# Editing a nanobody against a Spiribacter HPt domain

A histidine, the residue that gives histidine phosphotransfer (HPt) domains their name, lies at the largely helical site examined here. The target is an HPt domain-containing protein from Spiribacter, possibly just one domain of it, and the binder is a nanobody. All structures and outcomes are computed, so any effect on binding is a prediction rather than a measurement.

Target sequence: MNADDFDKEAGLACVEGDEALYEAVLTVFHQQITEEFAELPAALRDGRDAPVARQVHTLKGSAGSVGAKRLEAAASAIDRRLKADQWPLEEALIDELDAALRSAAESLRPMI

Starting nanobody: EVQLVESGGGLVQAGGSLRLSCVASGITLSDRLLAWYRQPPGNERDWVATILGSGTVVADSVKGRFTVSRDNAKNTLYLQMNSLEPEDTATYYCWDKDSKIWGQGTLVTVSS

The predicted pose of the binder on its target:
């Protein structure tokens, strides 16, 4: 597991050391980032709307809950822009989100 | 102040069904990692089910019988319990990862 993508100690601490819960949560999270959020960078490039903003906010929360630090930071940066009504987004923010999603999915593959 | 209040527990015969509710105040349940745990009499608290975003997962011991869901409009987490067995007898707790808050618990007793 890439430490920049996942801080396993932080993630496990978030569930108070419950390994069964942590493994279940990682399985759910992997599905989310490969399915539900896979097209989020493209959607952000297409335009601003309420469903897309809600997806960013959800991704930030989910990433934080599992210790996905890089992905959480990328989603948080975009979440702050959207909440401040700052549009259009910098391409670098969307590019980092896309990279963080791909890196997290790769990091999780051998663990699920 | 964050509060989680479980309800819906009671006495039910084996094979029966119950739906537990966990109503939150002071936080919005959407996009959170939420879990149900249960503590059988005289035993440790065990993880039962989790919801993260739109994804859900349950423990192997209840797979196919229990379903977790969230109603964002009512700010309520649910646990639908079907085909109840005497070993499901326990106090059921909801838990919010971000706040670290537990509910007070609701007792489920399954009679043979």
């Amino acid at each position: 597991m890439n430490a920049d993508d996942f801080d396993k100690e932080a993630g496990l601490a978030c569930v108070e050391g419950d390994e069964a819960l942590y493994e279940a949560v990682l399985t759910v999270f992997h599905q989310q980032i490969t399915e539900e959020f896979a097209e989020l960078p493209a959607a952000l490039r297409d335009g601003r709307d309420a469903p897309v903003a809600r997806q960013v906010h959800t991704l930030k929360g989910s990433a934080g809950s599992v210790g996905a630090k890089r992905l959480e930071a990328a989603a948080s940066a975009i979440d702050r822009r959207l909440k401040a009504d700052q549009w259009p987004l910098e391409e670098a923010l969307i590019d980092e989100l896309d990279a963080a999603l791909r890196s997290a999915a790769e990091s999780l593959r051998p663990m699920i | 102040e964050v509060q989680l209040v479980e309800s819906g527990g009671g006495l039910v015969q084996a094979g029966g069904s119950l739906r537990l509710s966990c109503v939150a105040s002071g936080i919005t349940l959407s996009d959170r990692l939420l879990a149900w745990y249960r503590q059988p009499p005289g035993n440790e608290r065990d993880w039962v089910a989790t919801i993260l975003g739109s994804g859900t997962v349950v423990a192997d011991s209840v797979k196919g019988r229990f379903t977790v869901s969230r109603d964002n409009a009512k700010n309520t987490l649910y646990l639908q319990m079907n085909s109840l067995e005497p070993e499901d007898t326990a106090t059921y707790y909801c838990w919010d990862k971000d706040s670290k808050i537990w509910g007070q618990g609701t007792l489920v007793t399954v009679s043979s």

Numbering runs sequentially along each chain and follows no antibody scheme. In the starting model, the binder's L33, W47, T50, L52 and V57 cover a mostly nonpolar target surface that includes L21, A24, V25, V28 and F29. Its D31, Y37 and S54 hydrogen-bond to target T58, D18 and E36, respectively, while its W95 and K97 lie near the target's C14 to E16 stretch. Each trial edits the running best, initially this design, and is compared with it.

## Trial 1: L52Y, S54D and W95H

Together, L52Y and S54D in CDR2 and W95H in CDR3 are far inferior by the score. The variant has no reliable placement. Before editing, L52 rests against target F29 and S62, S54 hydrogen-bonds to target E36, and W95 lies on target E16. Aspartate could repel E36 and tyrosine could crowd its neighbours, but no edit can be singled out.

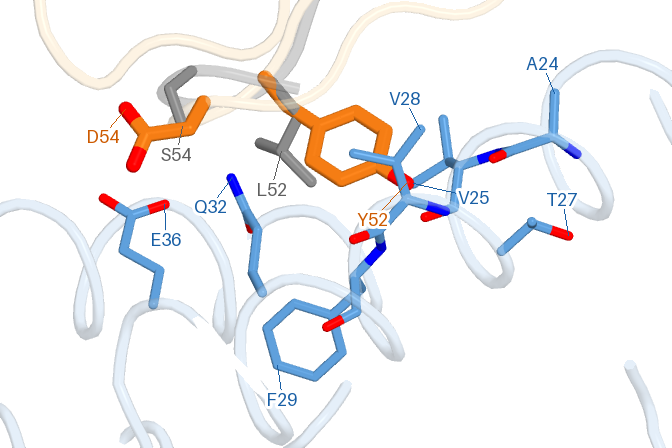
L52Y and S54D, laid onto the earlier design's pose near target V28, F29, Q32 and E36, with old side chains gray, new ones orange and target residues blue. Only one of the repeated predictions is pictured each time, with dashes for its possible hydrogen bonds; the discussion ignores those that don't recur across predictions.

## Trial 2: W95Y

W95Y alone gives a design that is far inferior by the score. The CDR3 tryptophan lies against E16 in a target loop, whereas the tyrosine variant cannot be positioned with confidence. The smaller ring may provide too little support in this version of the interface.

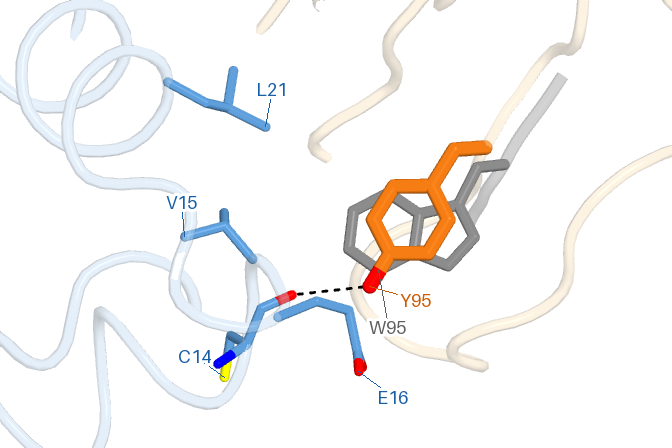
W95Y beside target C14, V15, E16 and L21.

## Trial 3: D31H, L33M and K100A

Combining D31H and L33M in CDR1 with K100A in CDR3 is also far inferior. No dependable complex emerges. Originally, D31 hydrogen-bonds to target T58, L33 contacts target V25 and S65, and K100 grazes target A13, C14 and E16. Two charges and a branched side chain change at once, leaving the cause unresolved.

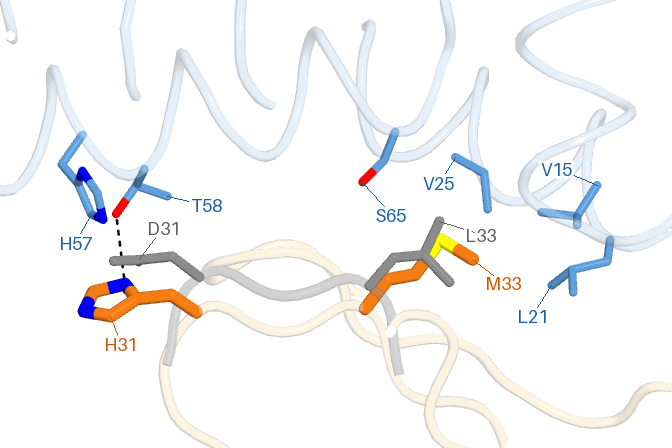
L33M and D31H with target V25, H57, T58 and S65.

## Trial 4: L33W

By the score, L33W in CDR1 is inferior by a wide margin. Leucine fits against target V25 and S65, but with tryptophan the binding geometry becomes uncertain. Both residues are hydrophobic, so the likely difficulty is fitting a large, flat ring into a space suited to leucine.

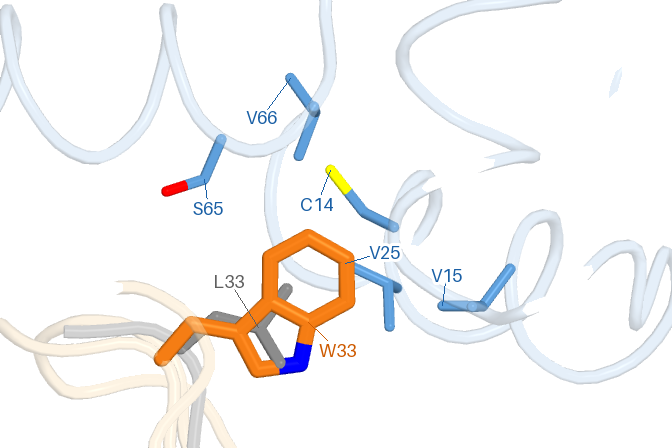
L33W among target V15, V25, S65 and V66.

## Trial 5: G55A

G55A in CDR2 is about level with the running best and is not kept. Glycine only brushes target V28 and Q32, while alanine sits against V28 and Q31. However, the binder loses the hydrogen bonds from its L52 backbone to Q32 and from S54 to target E36. The added packing plausibly offsets those losses.

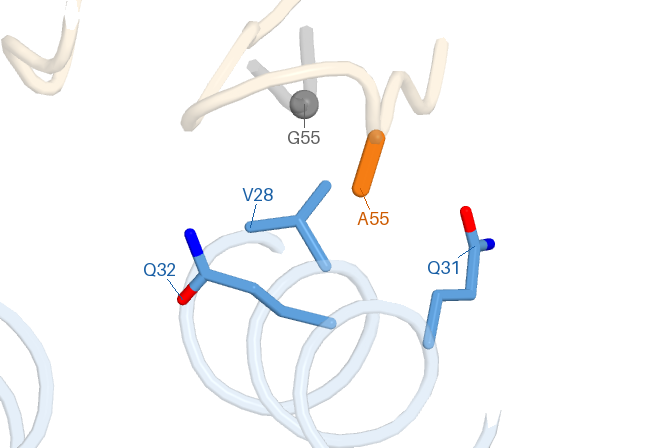
G55A next to target V28, Q31 and Q32.

## Trial 6: T50D

The CDR2 edit T50D proves far inferior by the score. Threonine contacts target L21, and the aspartate variant finds no convincing orientation. A carboxylate is costly to remove from water, and this nonpolar part of the target probably offers it no compensating partner.

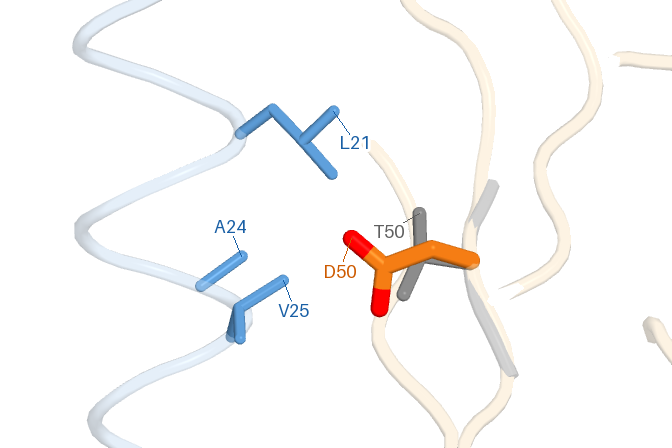
T50D, laid onto the earlier design's pose, near target L21, A24 and V25.

## Trial 7: D31E, L33G and S54T

With D31E and L33G in CDR1 and S54T in CDR2, the design is far inferior. Its position on the target is undetermined. The D31 and S54 replacements retain groups able to hydrogen-bond to target T58 and E36, whereas glycine removes the side chain that meets target V25 and S65. A resulting cavity is plausible, though untested on its own.

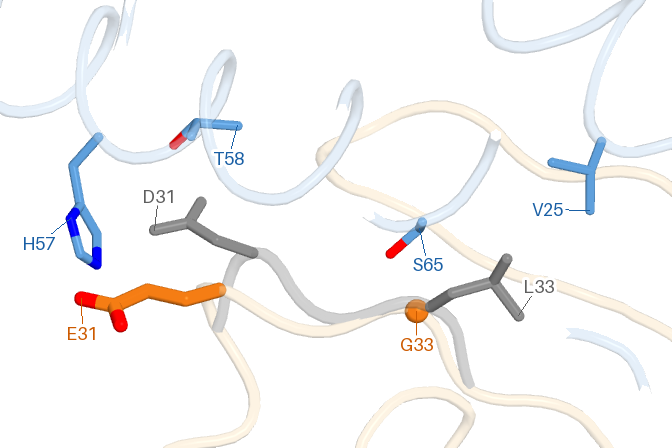
D31E and L33G, laid onto the earlier design's pose, with target V25, H57, T58 and S65.

## Trial 8: L33Y, G53N and T56W

L33Y in CDR1, joined by G53N and T56W in CDR2, is much inferior by the score. The model gives no trustworthy arrangement. In the running best, L33 meets target V25 and S65, while G53 and T56 only skim target Q32 and V28, respectively. All three replacements add bulk, so crowding could arise at any of them.

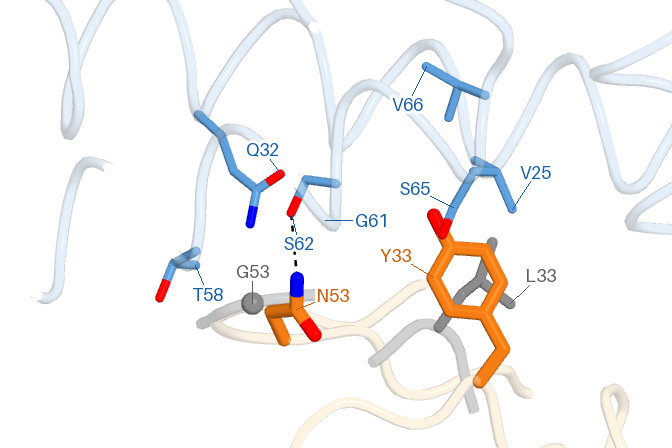
L33Y and G53N near target V25, Q32, T58 and S65.

## Trial 9: G53V

G53V in CDR2 is, by itself, far inferior. Glycine makes only a glancing contact with target Q32, yet the valine variant has no well-defined binding mode. Glycine may matter because it takes little room and permits backbone angles that other residues, especially beta-branched ones, disfavor.

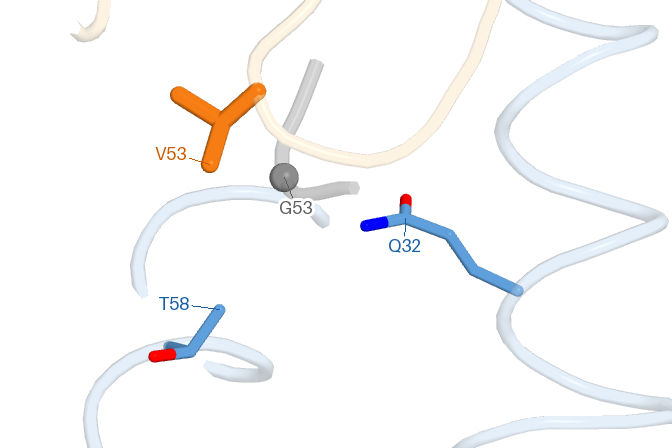
G53V with target Q32 and T58.

## Trial 10: L33I, L52F and G53I

The score rates L33I in CDR1, with L52F and G53I in CDR2, as far inferior. Placement is again unreliable. The edits reshape the leucines facing target V25 and F29 and put a beta-branched residue beside target Q32. Given the G53V result, G53I might suffice to explain this, but it is not isolated.

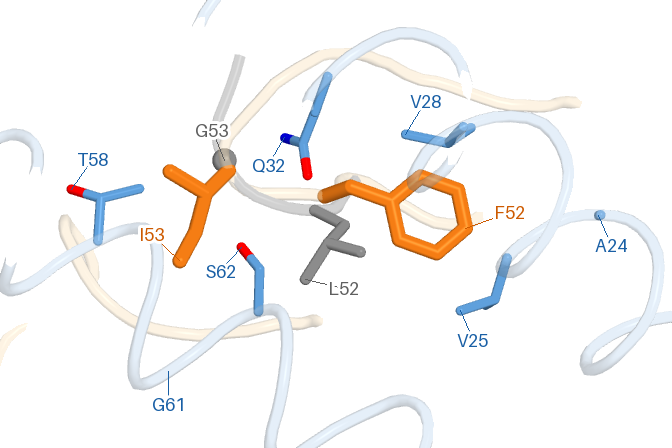
L52F and G53I, laid onto the earlier design's pose, near target V25, V28, Q32 and S62.

## Trial 11: L52S

L52S in CDR2 leaves the design far inferior by the score. Leucine nestles against target F29 and S62, and its backbone hydrogen-bonds to target Q32. With serine, no credible complex is predicted. Serine retains the same backbone groups, so the loss of hydrophobic bulk is the likelier cause.

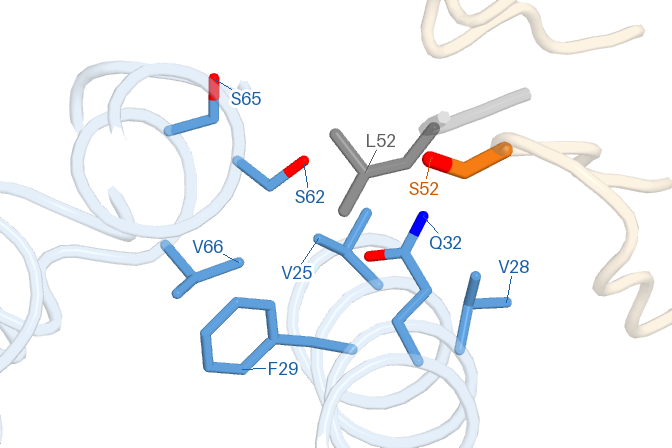
L52S among target V28, F29, Q32, S62 and V66.

## Trial 12: G53R

G53R in CDR2 is inferior by the score. Arginine lightly contacts target T58, where glycine brushed Q32. Binder Y37, L52 and S54 gain packing with target D18, V25 and Q32, respectively, but D31 loses both its hydrogen bond and its packing with T58, and L33 leaves V25. The flexible arginine seems to be accommodated at the expense of CDR1 contacts.

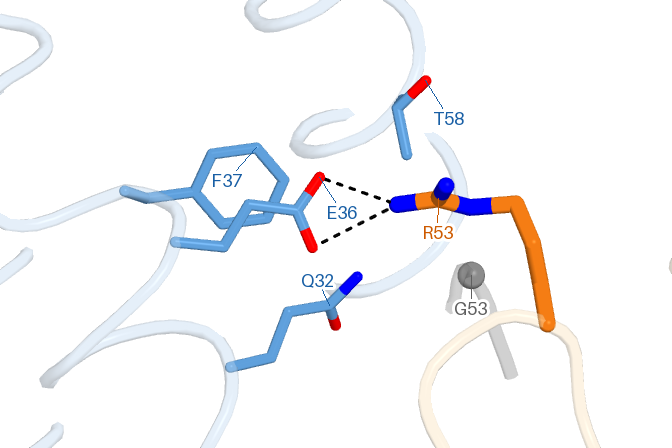
G53R near target Q32, E36, F37 and T58.

## Trial 13: D31E

D31E in CDR1 makes no appreciable difference to the score and is not adopted. Like aspartate, glutamate lies against target T58 and hydrogen-bonds to it. The position appears to tolerate either length of acidic side chain, which shifts suspicion in trial 7 toward the other two edits.

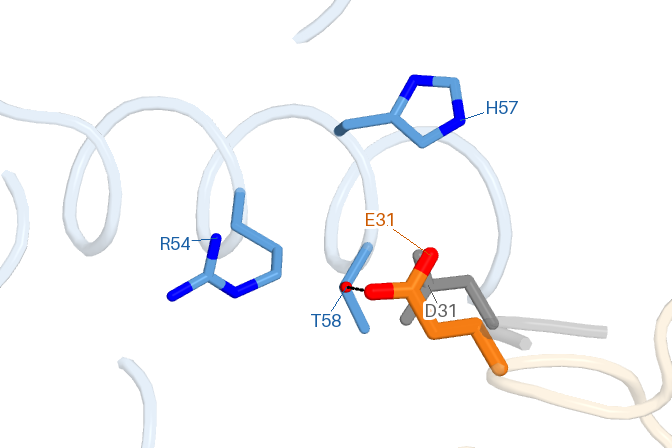
D31E beside target R54, H57 and T58.

## Trial 14: K97Q

K97Q in CDR3 is superior by the score and becomes the running best. Glutamine preserves lysine's packing against target C14 and S65, and adds hydrogen bonds to the backbones of both and to the S65 side chain. Its neutral amide can both donate and accept hydrogen bonds, which probably suits these uncharged partners better than lysine's positive tip.

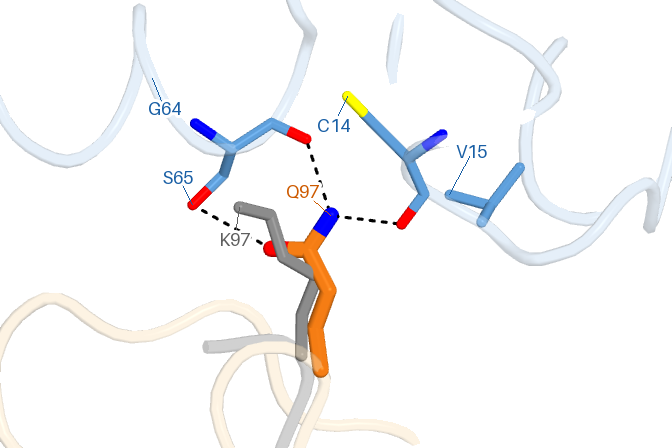
K97Q with target C14, V15, G64 and S65.

## Trial 15: T28D, S54G and W95Y

T28D in CDR1, S54G in CDR2 and W95Y in CDR3 are jointly inferior, so the running best still carries only K97Q. Neither residue at position 28 steadily contacts the target. Glycine gives up the S54 hydrogen bond to target E36 and merely grazes Q32. Tyrosine trades tryptophan's contact with target V15 for a hydrogen bond to E16.

Binder D98 and K100 gain hydrogen bonds to target S65 and the A13 backbone. However, Y37 loses its bond to target D18, and W47 and T50 lose contact with target A24 and L21, respectively. The losses apparently outweigh the CDR3 gains.

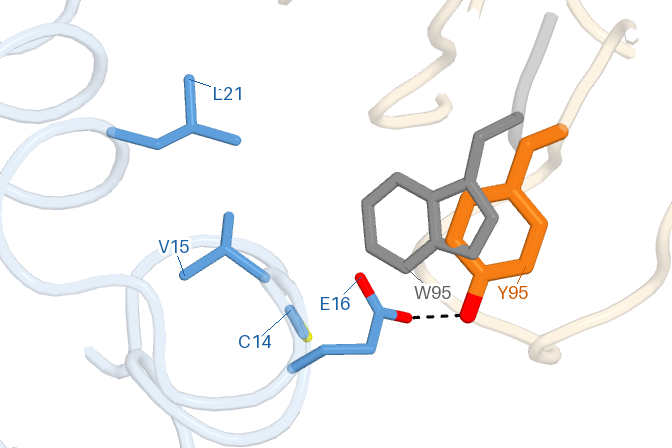
W95Y near target C14, V15, E16 and L21.

## Trial 16: T28D, T50P and V57E

By the score, T28D in CDR1 with T50P and V57E in CDR2 is superior, and all three join K97Q in the running best. Proline extends threonine's contact with target L21 to A24 and V25, while glutamate only skims A24 and V28, where valine sat closely. D28 has no steady partner.

Binder D31 switches its hydrogen bond from target T58 to H57, L33 loses target S65, and framework D46 approaches the like-charged target D18. Proline's nonpolar ring offers a plausible explanation for the gain, consistent with the T50D result, but its contribution is not isolated.

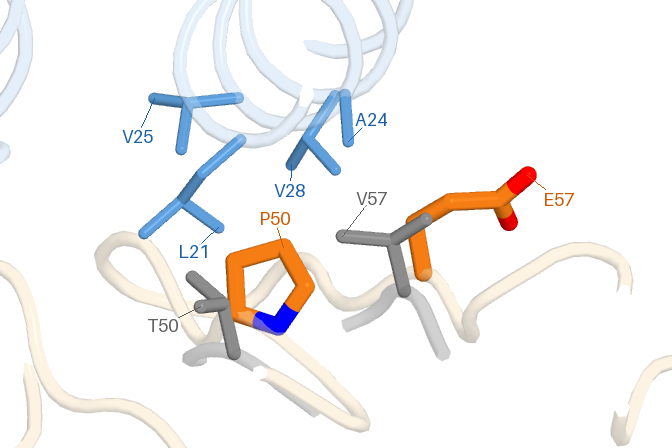
T50P and V57E with target L21, A24, V25 and V28.

## Trial 17: W95Y

Made on this background, W95Y in CDR3 is superior by the score and is carried forward. Tryptophan now only brushes target C14, V15 and E16, whereas tyrosine rests against E16 and hydrogen-bonds to it. Binder L33 regains target S65, L52 reaches target V66, and D98 hydrogen-bonds to S65. Binder P50 and Q97 lose packing with target A24 and C14, respectively.

The contrast with trial 2 shows that this edit depends on its surroundings. The intervening edits may have loosened tryptophan's fit while leaving a tyrosine hydroxyl well placed for the carboxylate.

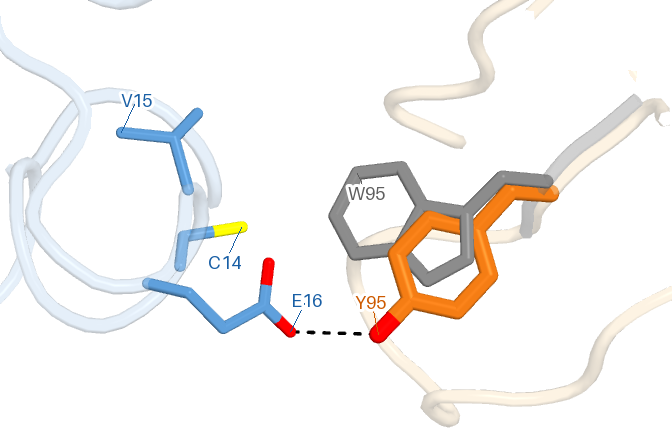
W95Y beside target C14, V15 and E16.

## Trial 18: T56R

T56R in CDR2 is inferior by the score and is discarded. Threonine grazes target V28, and arginine adds only a slight contact with Q31, forming no salt bridge. Binder L52 also loses target V66. These small changes do not clearly explain the outcome.

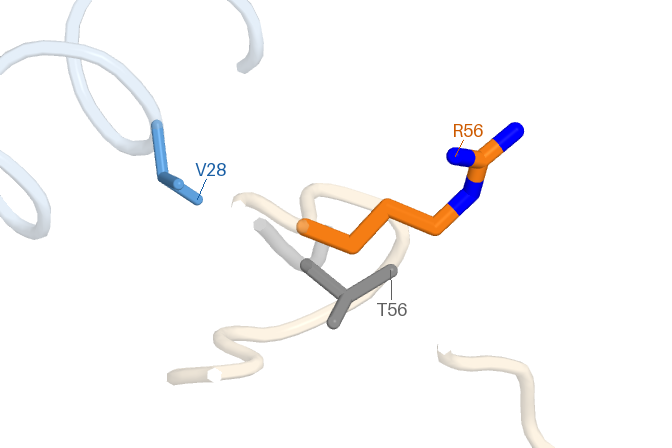
T56R near target V28.

## Trial 19: V58I

The score is essentially unchanged by V58I in CDR2, and the edit is not retained. Neither side chain steadily contacts the target. Binder E57 gains packing with target A24 while L52 loses target V66, apparently an even exchange.

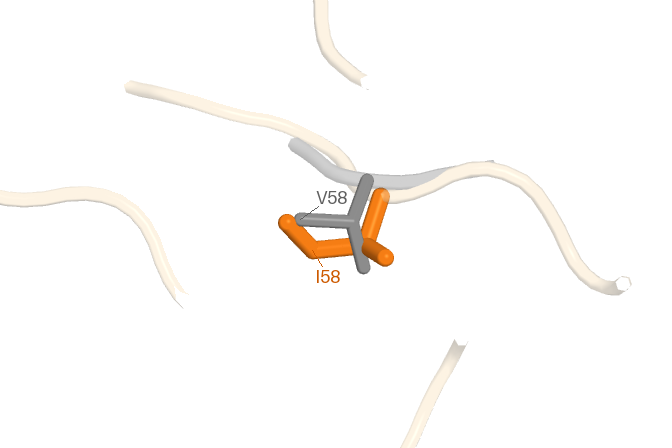
V58I, with no target residue close enough to be drawn.

## The resulting design

The overall best is the design from trial 17, carrying T28D, T50P, V57E, W95Y and K97Q. It is far superior to the start by the score, and its interface is predicted with confidence.

Final nanobody: EVQLVESGGGLVQAGGSLRLSCVASGIDLSDRLLAWYRQPPGNERDWVAPILGSGTEVADSVKGRFTVSRDNAKNTLYLQMNSLEPEDTATYYCYDQDSKIWGQGTLVTVSS

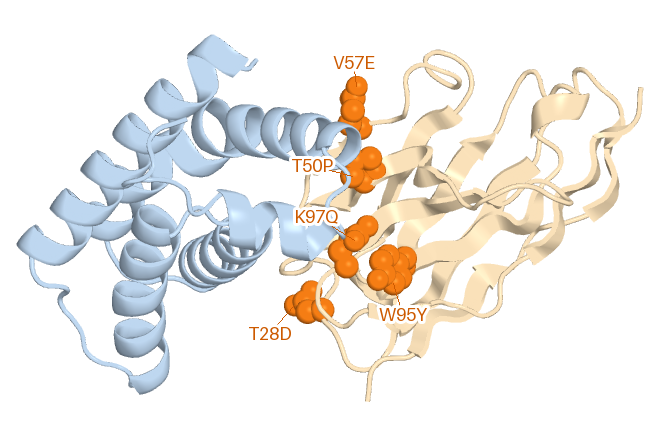
The whole final complex, with the target pale blue, the binder pale orange and side chains that differ from the start as orange spheres.

## What the predictions favor

The predictions favor a closely fitted hydrophobic center. Binder L33 meets target V25 and S65, framework W47 covers A20, L21 and A24, P50 contacts L21 and V25, and L52 lies against V28, F29, S62 and V66. Leucine is the preferred residue at 33 and 52 among those tried, with a compact, uncharged side chain at 50 and glycine at 53.

Around that center, the models favor hydrogen-bonding groups. The binder's S30 backbone bonds to target T58, D31 to H57, the L52 backbone to Q32, S54 to E36 and D98 to S65. Binder Y95 hydrogen-bonds to target E16, while K100 forms a salt bridge with E16 and bonds to the A13 and C14 backbones. Glutamine is favored over lysine at 97, although its main contact in the final model is packing against target V15.

The predictions argue against tryptophan at 33, aspartate at 50, serine at 52, valine or arginine at 53, and arginine at 56. Tyrosine at 95 is favored only in combination with the other retained edits, so its predicted benefit should not be assumed on another background.